# Substitutions in a minibinder against competence protein TfoX

The target was competence protein TfoX from Paenibacillaceae, possibly a single domain of it: MLMKKTMGLKNIGAKTEPWLREVGVNGYNDLNRIGSVETYRRLKSMYPDKINLLALYALEAALWNIHWLELAPDVKEQLKHEAQAALANTHNSPD

The starting design was a 90-residue minibinder: SNDGEDNAIDYRIEIRDAISEMRRNPRRARREIRRLRRRNQRRYGRFERLFERFLRRVMRRRLDRGFERYANRQLDRYFEDMLEEVQRSQ

The binder's helix 1 lay against target residues Gly13 to Trp19 and Asp49 to Ala58, and the loop before it paired with the backbone of target Asn11. Helix 4 and the loop carrying binder positions 43 to 47 faced the target between His67 and Lys76, with helix 4 also reaching Asn52, Leu54 and Tyr57.

Every structure and outcome here came from computation, with no assay behind it. Each round altered the working design, the best found up to then, and was compared with it.

## Helix 1 and the loop facing target Leu69

In round 1, R12Y was flagged for a predicted affinity gain. In helix 1, Arg12 had hydrogen-bonded to the backbone of target Lys50 and rested against Asn52 and Leu54. Tyr12 kept that packing and hydrogen-bonded to Asn52 instead. A ring with a hydroxyl probably suited this partly greasy, partly polar patch, and it removed a positive charge near a target lysine. R12Y entered the working design.

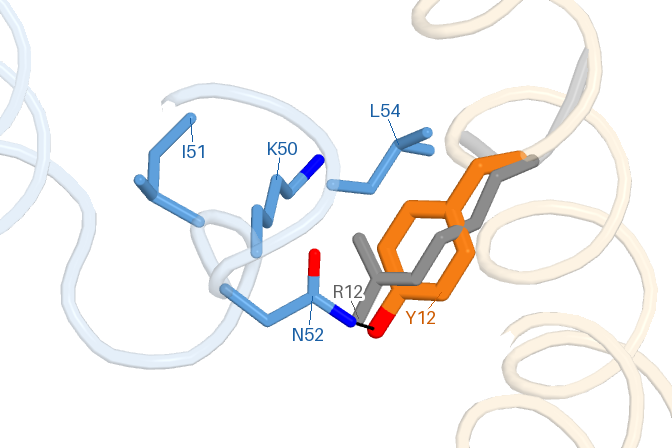
R12Y, with the old side chain in gray, the new one in orange, and target Lys50, Ile51, Asn52 and Leu54 in blue. Here and below, any dashes link polar atoms that lie close in one sampled model; the description keeps to bonds found in a majority of the models.

In round 2, our calculations indicated that Y44W with Q87F strongly disfavored complex formation. Loop residue Tyr44 had hydrogen-bonded to target Trp68, while Gln87 in helix 4 lay against target Pro73 and Lys76. The variant could not be placed reliably on the target, so its contacts were unknown. Loss of the tyrosine hydroxyl was one possible cause, and neither substitution was kept.

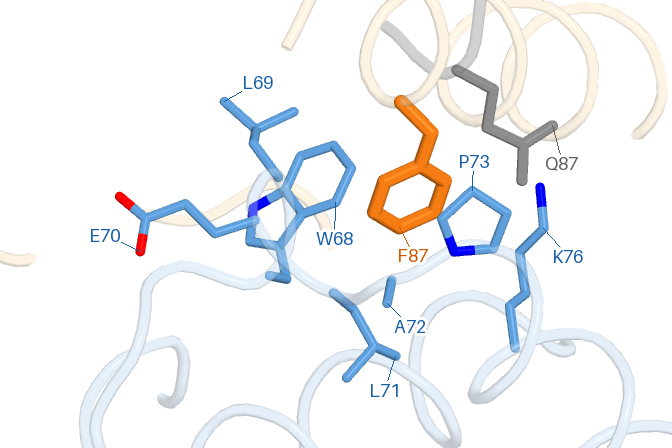
Q87F beside target Trp68, Leu69, Pro73 and Lys76.

In round 3, binding under Y12W and Y44W was predicted to be severely impaired. Both tyrosines had made hydrogen bonds, to target Asn52 and Trp68 respectively, and the bulkier tryptophans gave no dependable model of the complex. Y44W was shared with round 2, which made it a suspect without isolating it. Both tyrosines stayed.

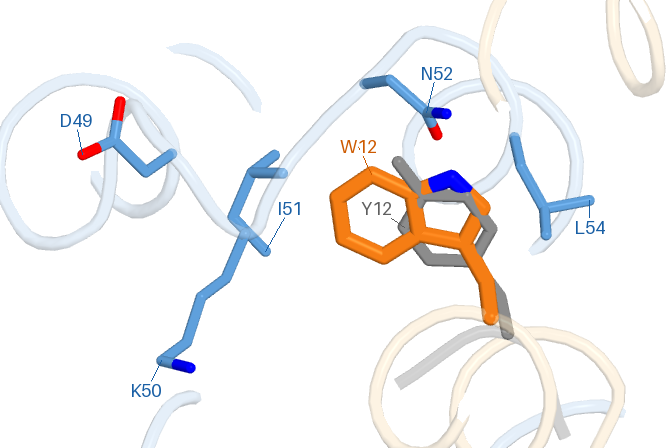
Y12W near target Lys50, Asn52 and Leu54.

Round 4 combined Y12I, R43Y and F47W, which were flagged for a predicted affinity loss. Ile12 still met target Leu54 but lost Asn52, having no hydroxyl to offer. In the loop, Tyr43 only grazed target His67, and Trp47 lay on Leu69 as Phe47 had. The missing hydrogen bond was a plausible cause, and the set was discarded.

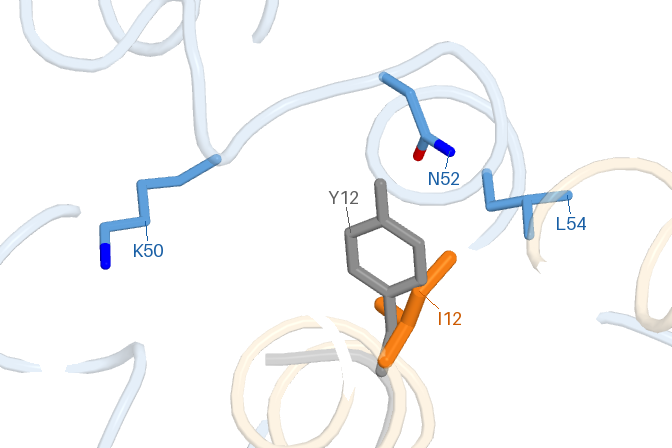
Y12I with target Lys50, Asn52 and Leu54.

For round 5, the calculations indicated that F47V greatly disfavored the complex. Phe47 had rested on target Leu69, and valine left the binder's placement uncertain. This lone substitution suggested that the position needed a larger side chain, either to reach Leu69 or to support the binder's own loop. Phe47 was retained.

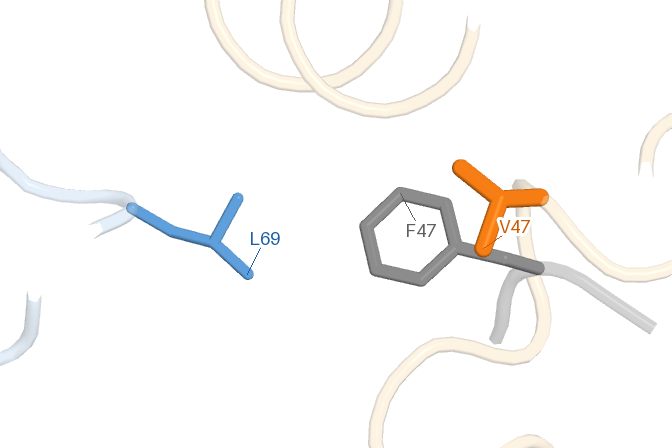
F47V opposite target Leu69.

## The binder's N-terminal segment and its neighbors

In round 6, binding under I9R and E14A was expected to be much weaker. In helix 1, Ile9 had nestled among target Ile12, Thr16, Ala55 and Ala58, while Glu14 touched Lys15. No trustworthy arrangement emerged. Burying arginine in a largely nonpolar hollow would be costly, although removing an acid beside a lysine could also have mattered. The pair was dropped.

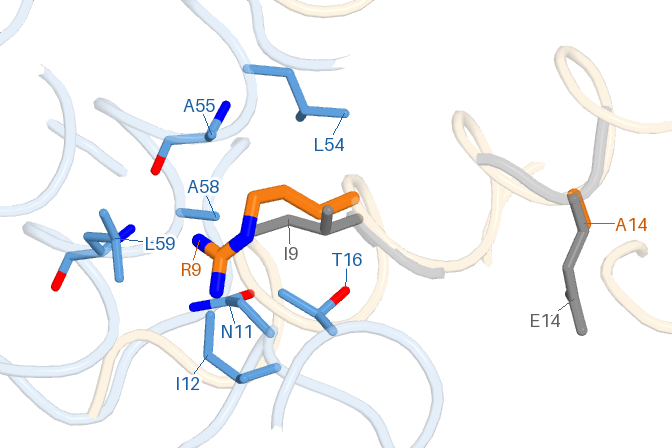
I9R and E14A laid onto the earlier design's pose, with target Ile12, Thr16, Ala55 and Ala58.

Round 7 introduced N7R, D10P and Y12L, and a large affinity loss was predicted. Asn7 had only skimmed the target, but Asp10 had hydrogen-bonded to Thr16 and to the target backbone from Ala14 to Thr16. Proline cannot accept those bonds through its side chain, and leucine cannot replace the Tyr12 hydroxyl. With no reliable complex to inspect, these explanations remained conjecture. None was adopted.

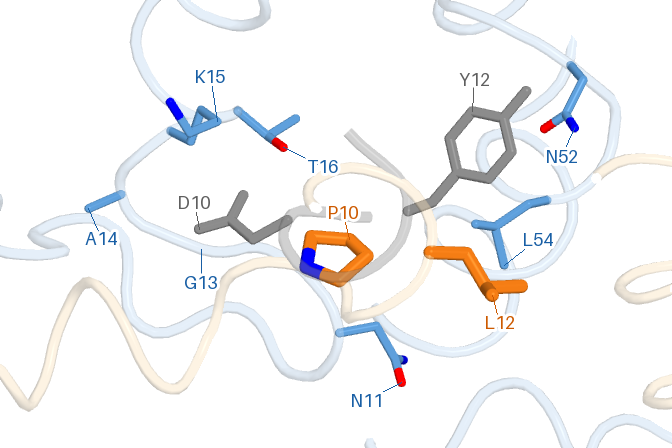
D10P and Y12L laid onto the earlier design's pose, with target Gly13 to Thr16, Asn52 and Leu54.

In round 8, our calculations indicated that D6L, V86W and Q90V together strongly disfavored association. Asp6 had paired with target Asn11 through its backbone, Val86 in helix 4 had touched Leu69, and terminal Gln90 had brushed Leu69 and Pro73. The variant found no convincing position, and the old contacts did not explain why. The working design stood.

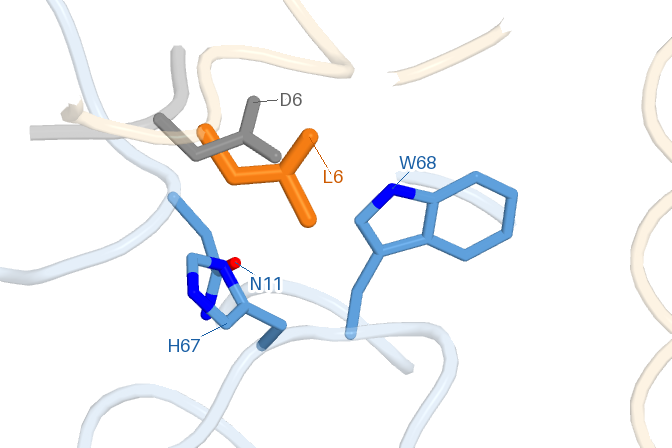
D6L near target Asn11, His67 and Trp68.

In round 9, binding under I9F and R43Y was predicted to improve. Phe9 kept target Thr16 and Ala55, exchanged Ile12 and Ala58 for Ile51 and Leu54, and added a backbone hydrogen bond with Asn11. Binder Asp10 also gained a bond to the backbone of target Gly13. Tyr43 lay against target His67 without the charge that Arg43 had held near Lys10. Fuller packing and less repulsion could both have helped, though R43Y had also been part of the round 4 loss. Both substitutions were carried forward.

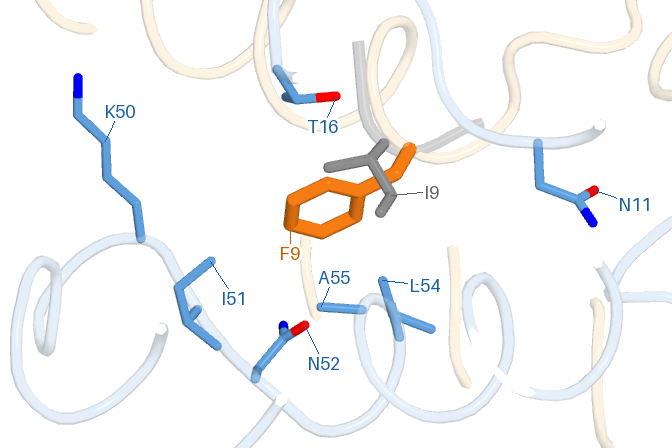
I9F among target Asn11, Thr16, Ile51, Leu54 and Ala55.

## The rim around target Leu69 and Pro73

Round 10 tested F47Y with Q87W, and predicted affinity was about unchanged. Tyr47 made only glancing contact with target Leu69, while Trp87 rested on Pro73 as glutamine had. The larger side chains found no new partners, and the working design kept Phe47 and Gln87.

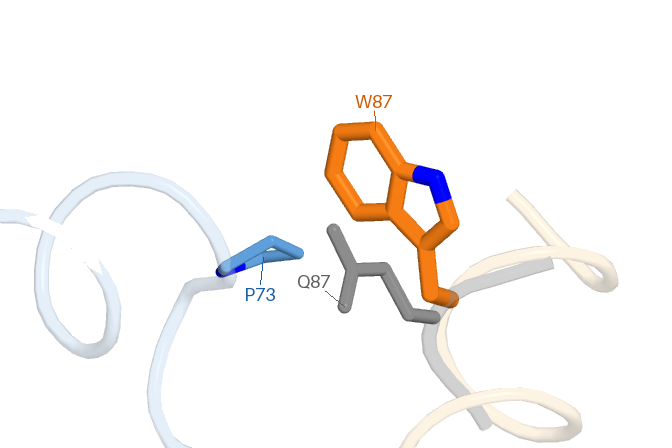
Q87W beside target Pro73.

In round 11, the calculations indicated that E5T with M82F heavily disfavored the complex. Thr5, like Glu5, scarcely reached target His67, and Phe82 in helix 4 made firmer contact with Leu69 than methionine had. However, binder Asn7 lost its hydrogen bond to target Lys5, and binder Ala8 lost its packing and backbone bond with Asn11. This loosening apparently outweighed the added contact, and the pair was set aside.

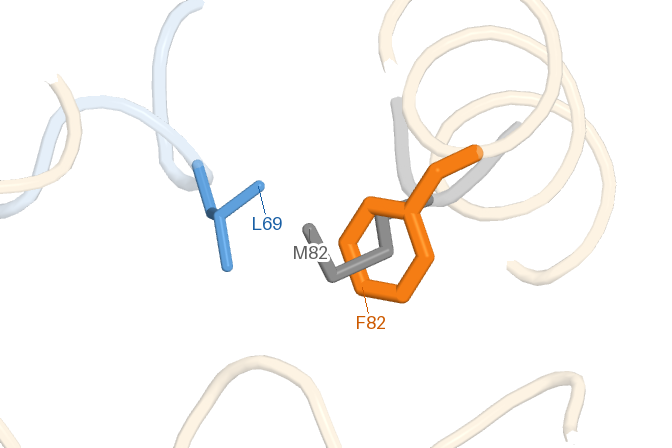
M82F next to target Leu69.

## Helix 1 and the flanking loops

In round 12, binding under F9Y, Y12W and R16P was modelled as sharply impaired. Tyr9 kept the backbone bond to target Asn11 but lost the packing of Phe9, perhaps because a hydroxyl suited the hollow poorly. Trp12 lost Asn52, and Pro16, a residue that tends to disrupt helices, lost the arginine's bond to the backbone of target Asp49. New contacts from binder Asp76 to target Asn52 and Leu53 did not compensate. Nothing was carried forward.

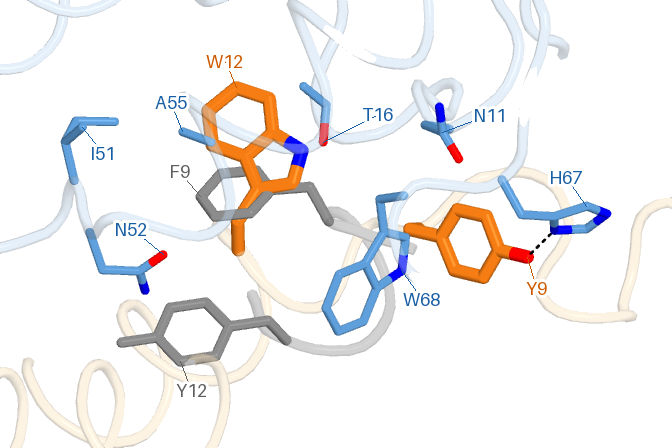
F9Y and Y12W with target Asn11, Thr16, Ile51, Asn52 and Ala55.

Round 13 brought N7D, A8I and Y43G, flagged for a large predicted drop in affinity. Asp7 formed a salt bridge with target Lys5, and Ile8 kept the backbone bond to Asn11 but no longer packed against it. Gly43 gave up target His67, and binder Asp6 lost Lys10. Glycine may also have made its loop too flexible, but the effects could not be separated. The set was rejected.

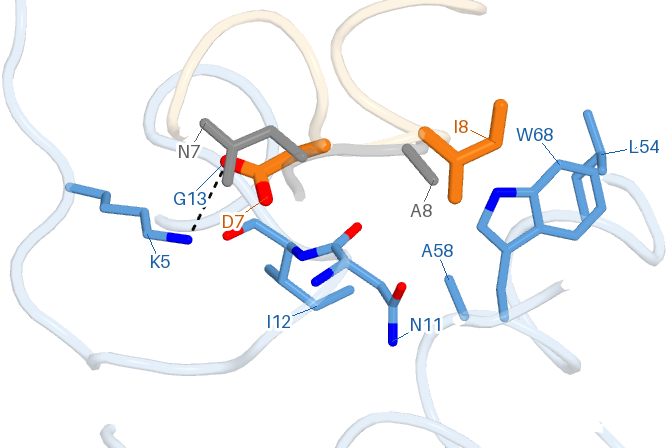
N7D and A8I near target Lys5, Asn11, Gly13 and Trp68.

In round 14, our calculations indicated that E5L, Y12R and Y44F strongly disfavored binding. Leu5 gained backbone hydrogen bonds to target His67 and Trp68, while Arg12 restored the arrangement that tyrosine had bettered in round 1. Phe44 lost both the bond to Trp68 and the packing on His67 and Leu69, suggesting that the hydroxyl had helped hold the ring in place. The working design was unchanged.

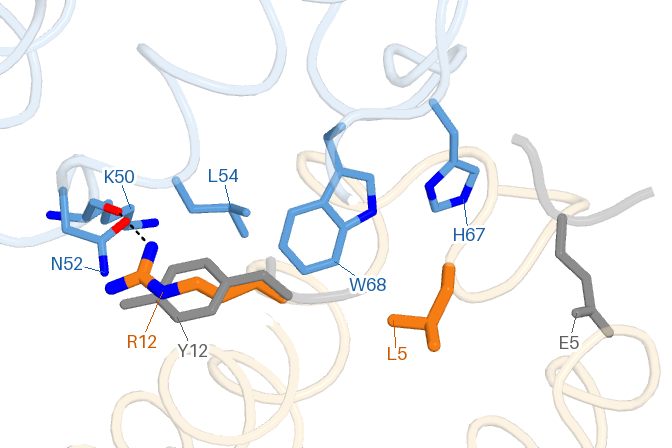
Y12R and E5L with target Lys50, Asn52, Leu54, His67 and Trp68.

## Helix 4 and the charged surfaces

In round 15, binding under D6W, D17T and L83I was predicted to be greatly reduced. Trp6 lost the salt bridge to target Lys5, and Thr17 in helix 1 lost those to Lys15 and Lys50. In helix 4, Ile83 kept target Trp68 but not Tyr57, Leu69 or Lys76. Removing acids from a lysine-rich surface was a likely contributor, and the variant was discarded.

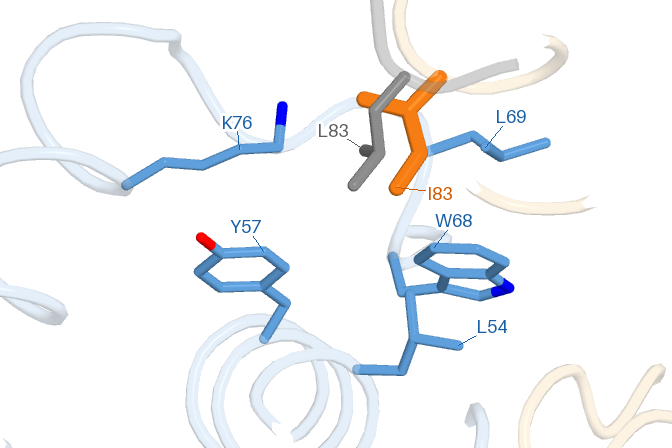
L83I facing target Tyr57, Trp68, Leu69 and Lys76.

Round 16 combined R65E, L83D and Q87E, flagged for a predicted affinity gain. Asp83 gave up target Tyr57 and Leu69 but stayed against Trp68, and Glu87 stayed against Pro73. Both acids formed salt bridges with target Lys76, which probably outweighed the lost packing and the loss of binder Asp17's bridge to Lys50. Loop residue Glu65 had no lasting target contact, though it made the binder less positive. All three joined the working design.

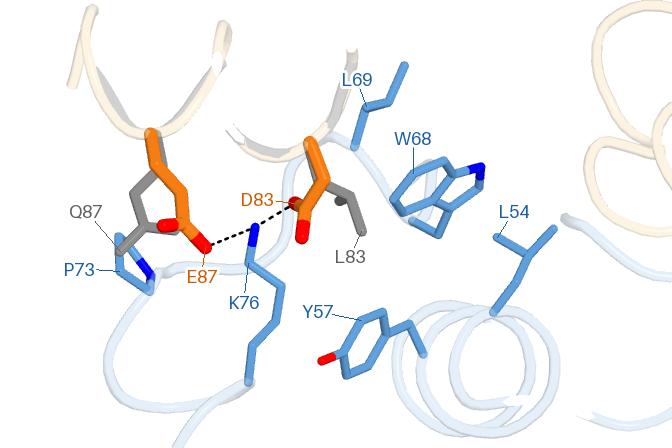
L83D and Q87E with target Trp68, Pro73 and Lys76.

In round 17, the calculations indicated that D10R, R16Y and D83R greatly disfavored complex formation. Arginines replaced the acid bonded to target Gly13 through Thr16 and an acid paired with Lys76, while tyrosine replaced the residue bonded to Asp49. The complex could no longer be modelled with confidence. Repulsion from target Lys15 and Lys76 was a reasonable inference, and none of these substitutions was kept.

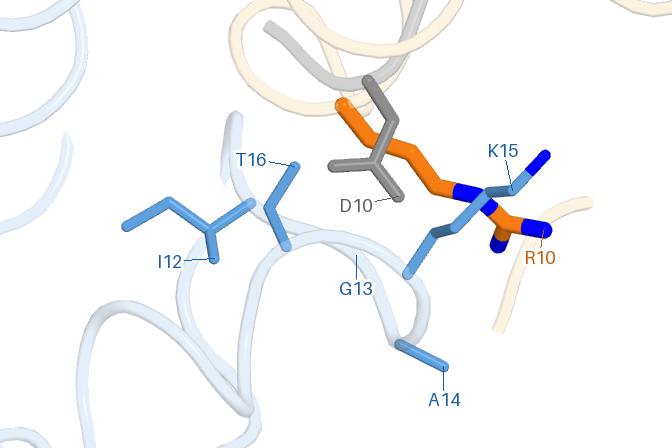
D10R near target Gly13, Ala14, Lys15 and Thr16.

## What the target asks of a binder

The best design, from round 16, carried I9F, R12Y, R43Y, R65E, L83D and Q87E. Its interface was modelled with confidence, and its predicted binding was far better than that of the starting design.

Its sequence was: SNDGEDNAFDYYIEIRDAISEMRRNPRRARREIRRLRRRNQRYYGRFERLFERFLRRVMRRRLDEGFERYANRQLDRYFEDMDEEVERSQ

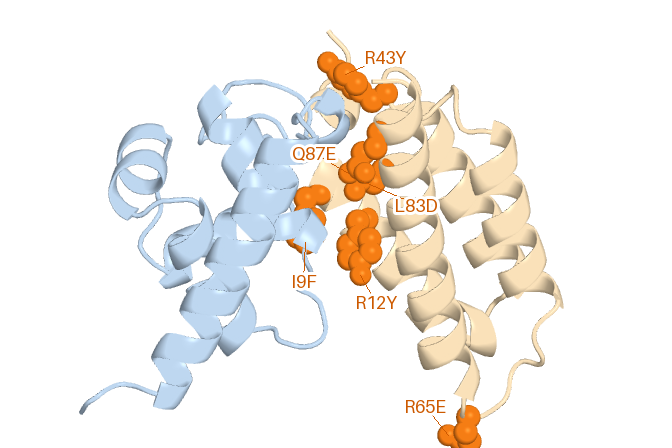
The final complex, with the target in pale blue, the binder in pale orange, and side chains that differ from the start as orange spheres.

The predictions favored phenylalanine at binder position 9, against target Ile51, Leu54 and Ala55, and tyrosine at 12, to cover Leu54 while bonding to Asn52. Around target His67 to Leu69 they favored tyrosines at 43 and 44. They also favored a large aromatic residue at 47, although Phe47 made no steady target contact in the final model. Binder Phe79 on target Leu54 and Trp68, and Asp76 bonded to Asn52, were present at both start and finish but were never varied.

Around this aromatic center, the predictions favored acids: binder Asp6 near target Lys10, Asp10 on the Gly13 to Thr16 segment, Asp17 at Lys15, and Asp83 and Glu87 at Lys76. Binder Arg16 supplied a bond to the backbone of target Asp49, and positions 6, 8 and 9 paired with the backbone of Asn11.

The predictions argued against positive charge facing the target's lysines, polar or charged groups at 9, proline in helix 1, valine at 47, and losing the tyrosine at 12 or 44. Only R12Y and F47V were tested alone, so the other preferences were inferred from combined substitutions and modelled contacts.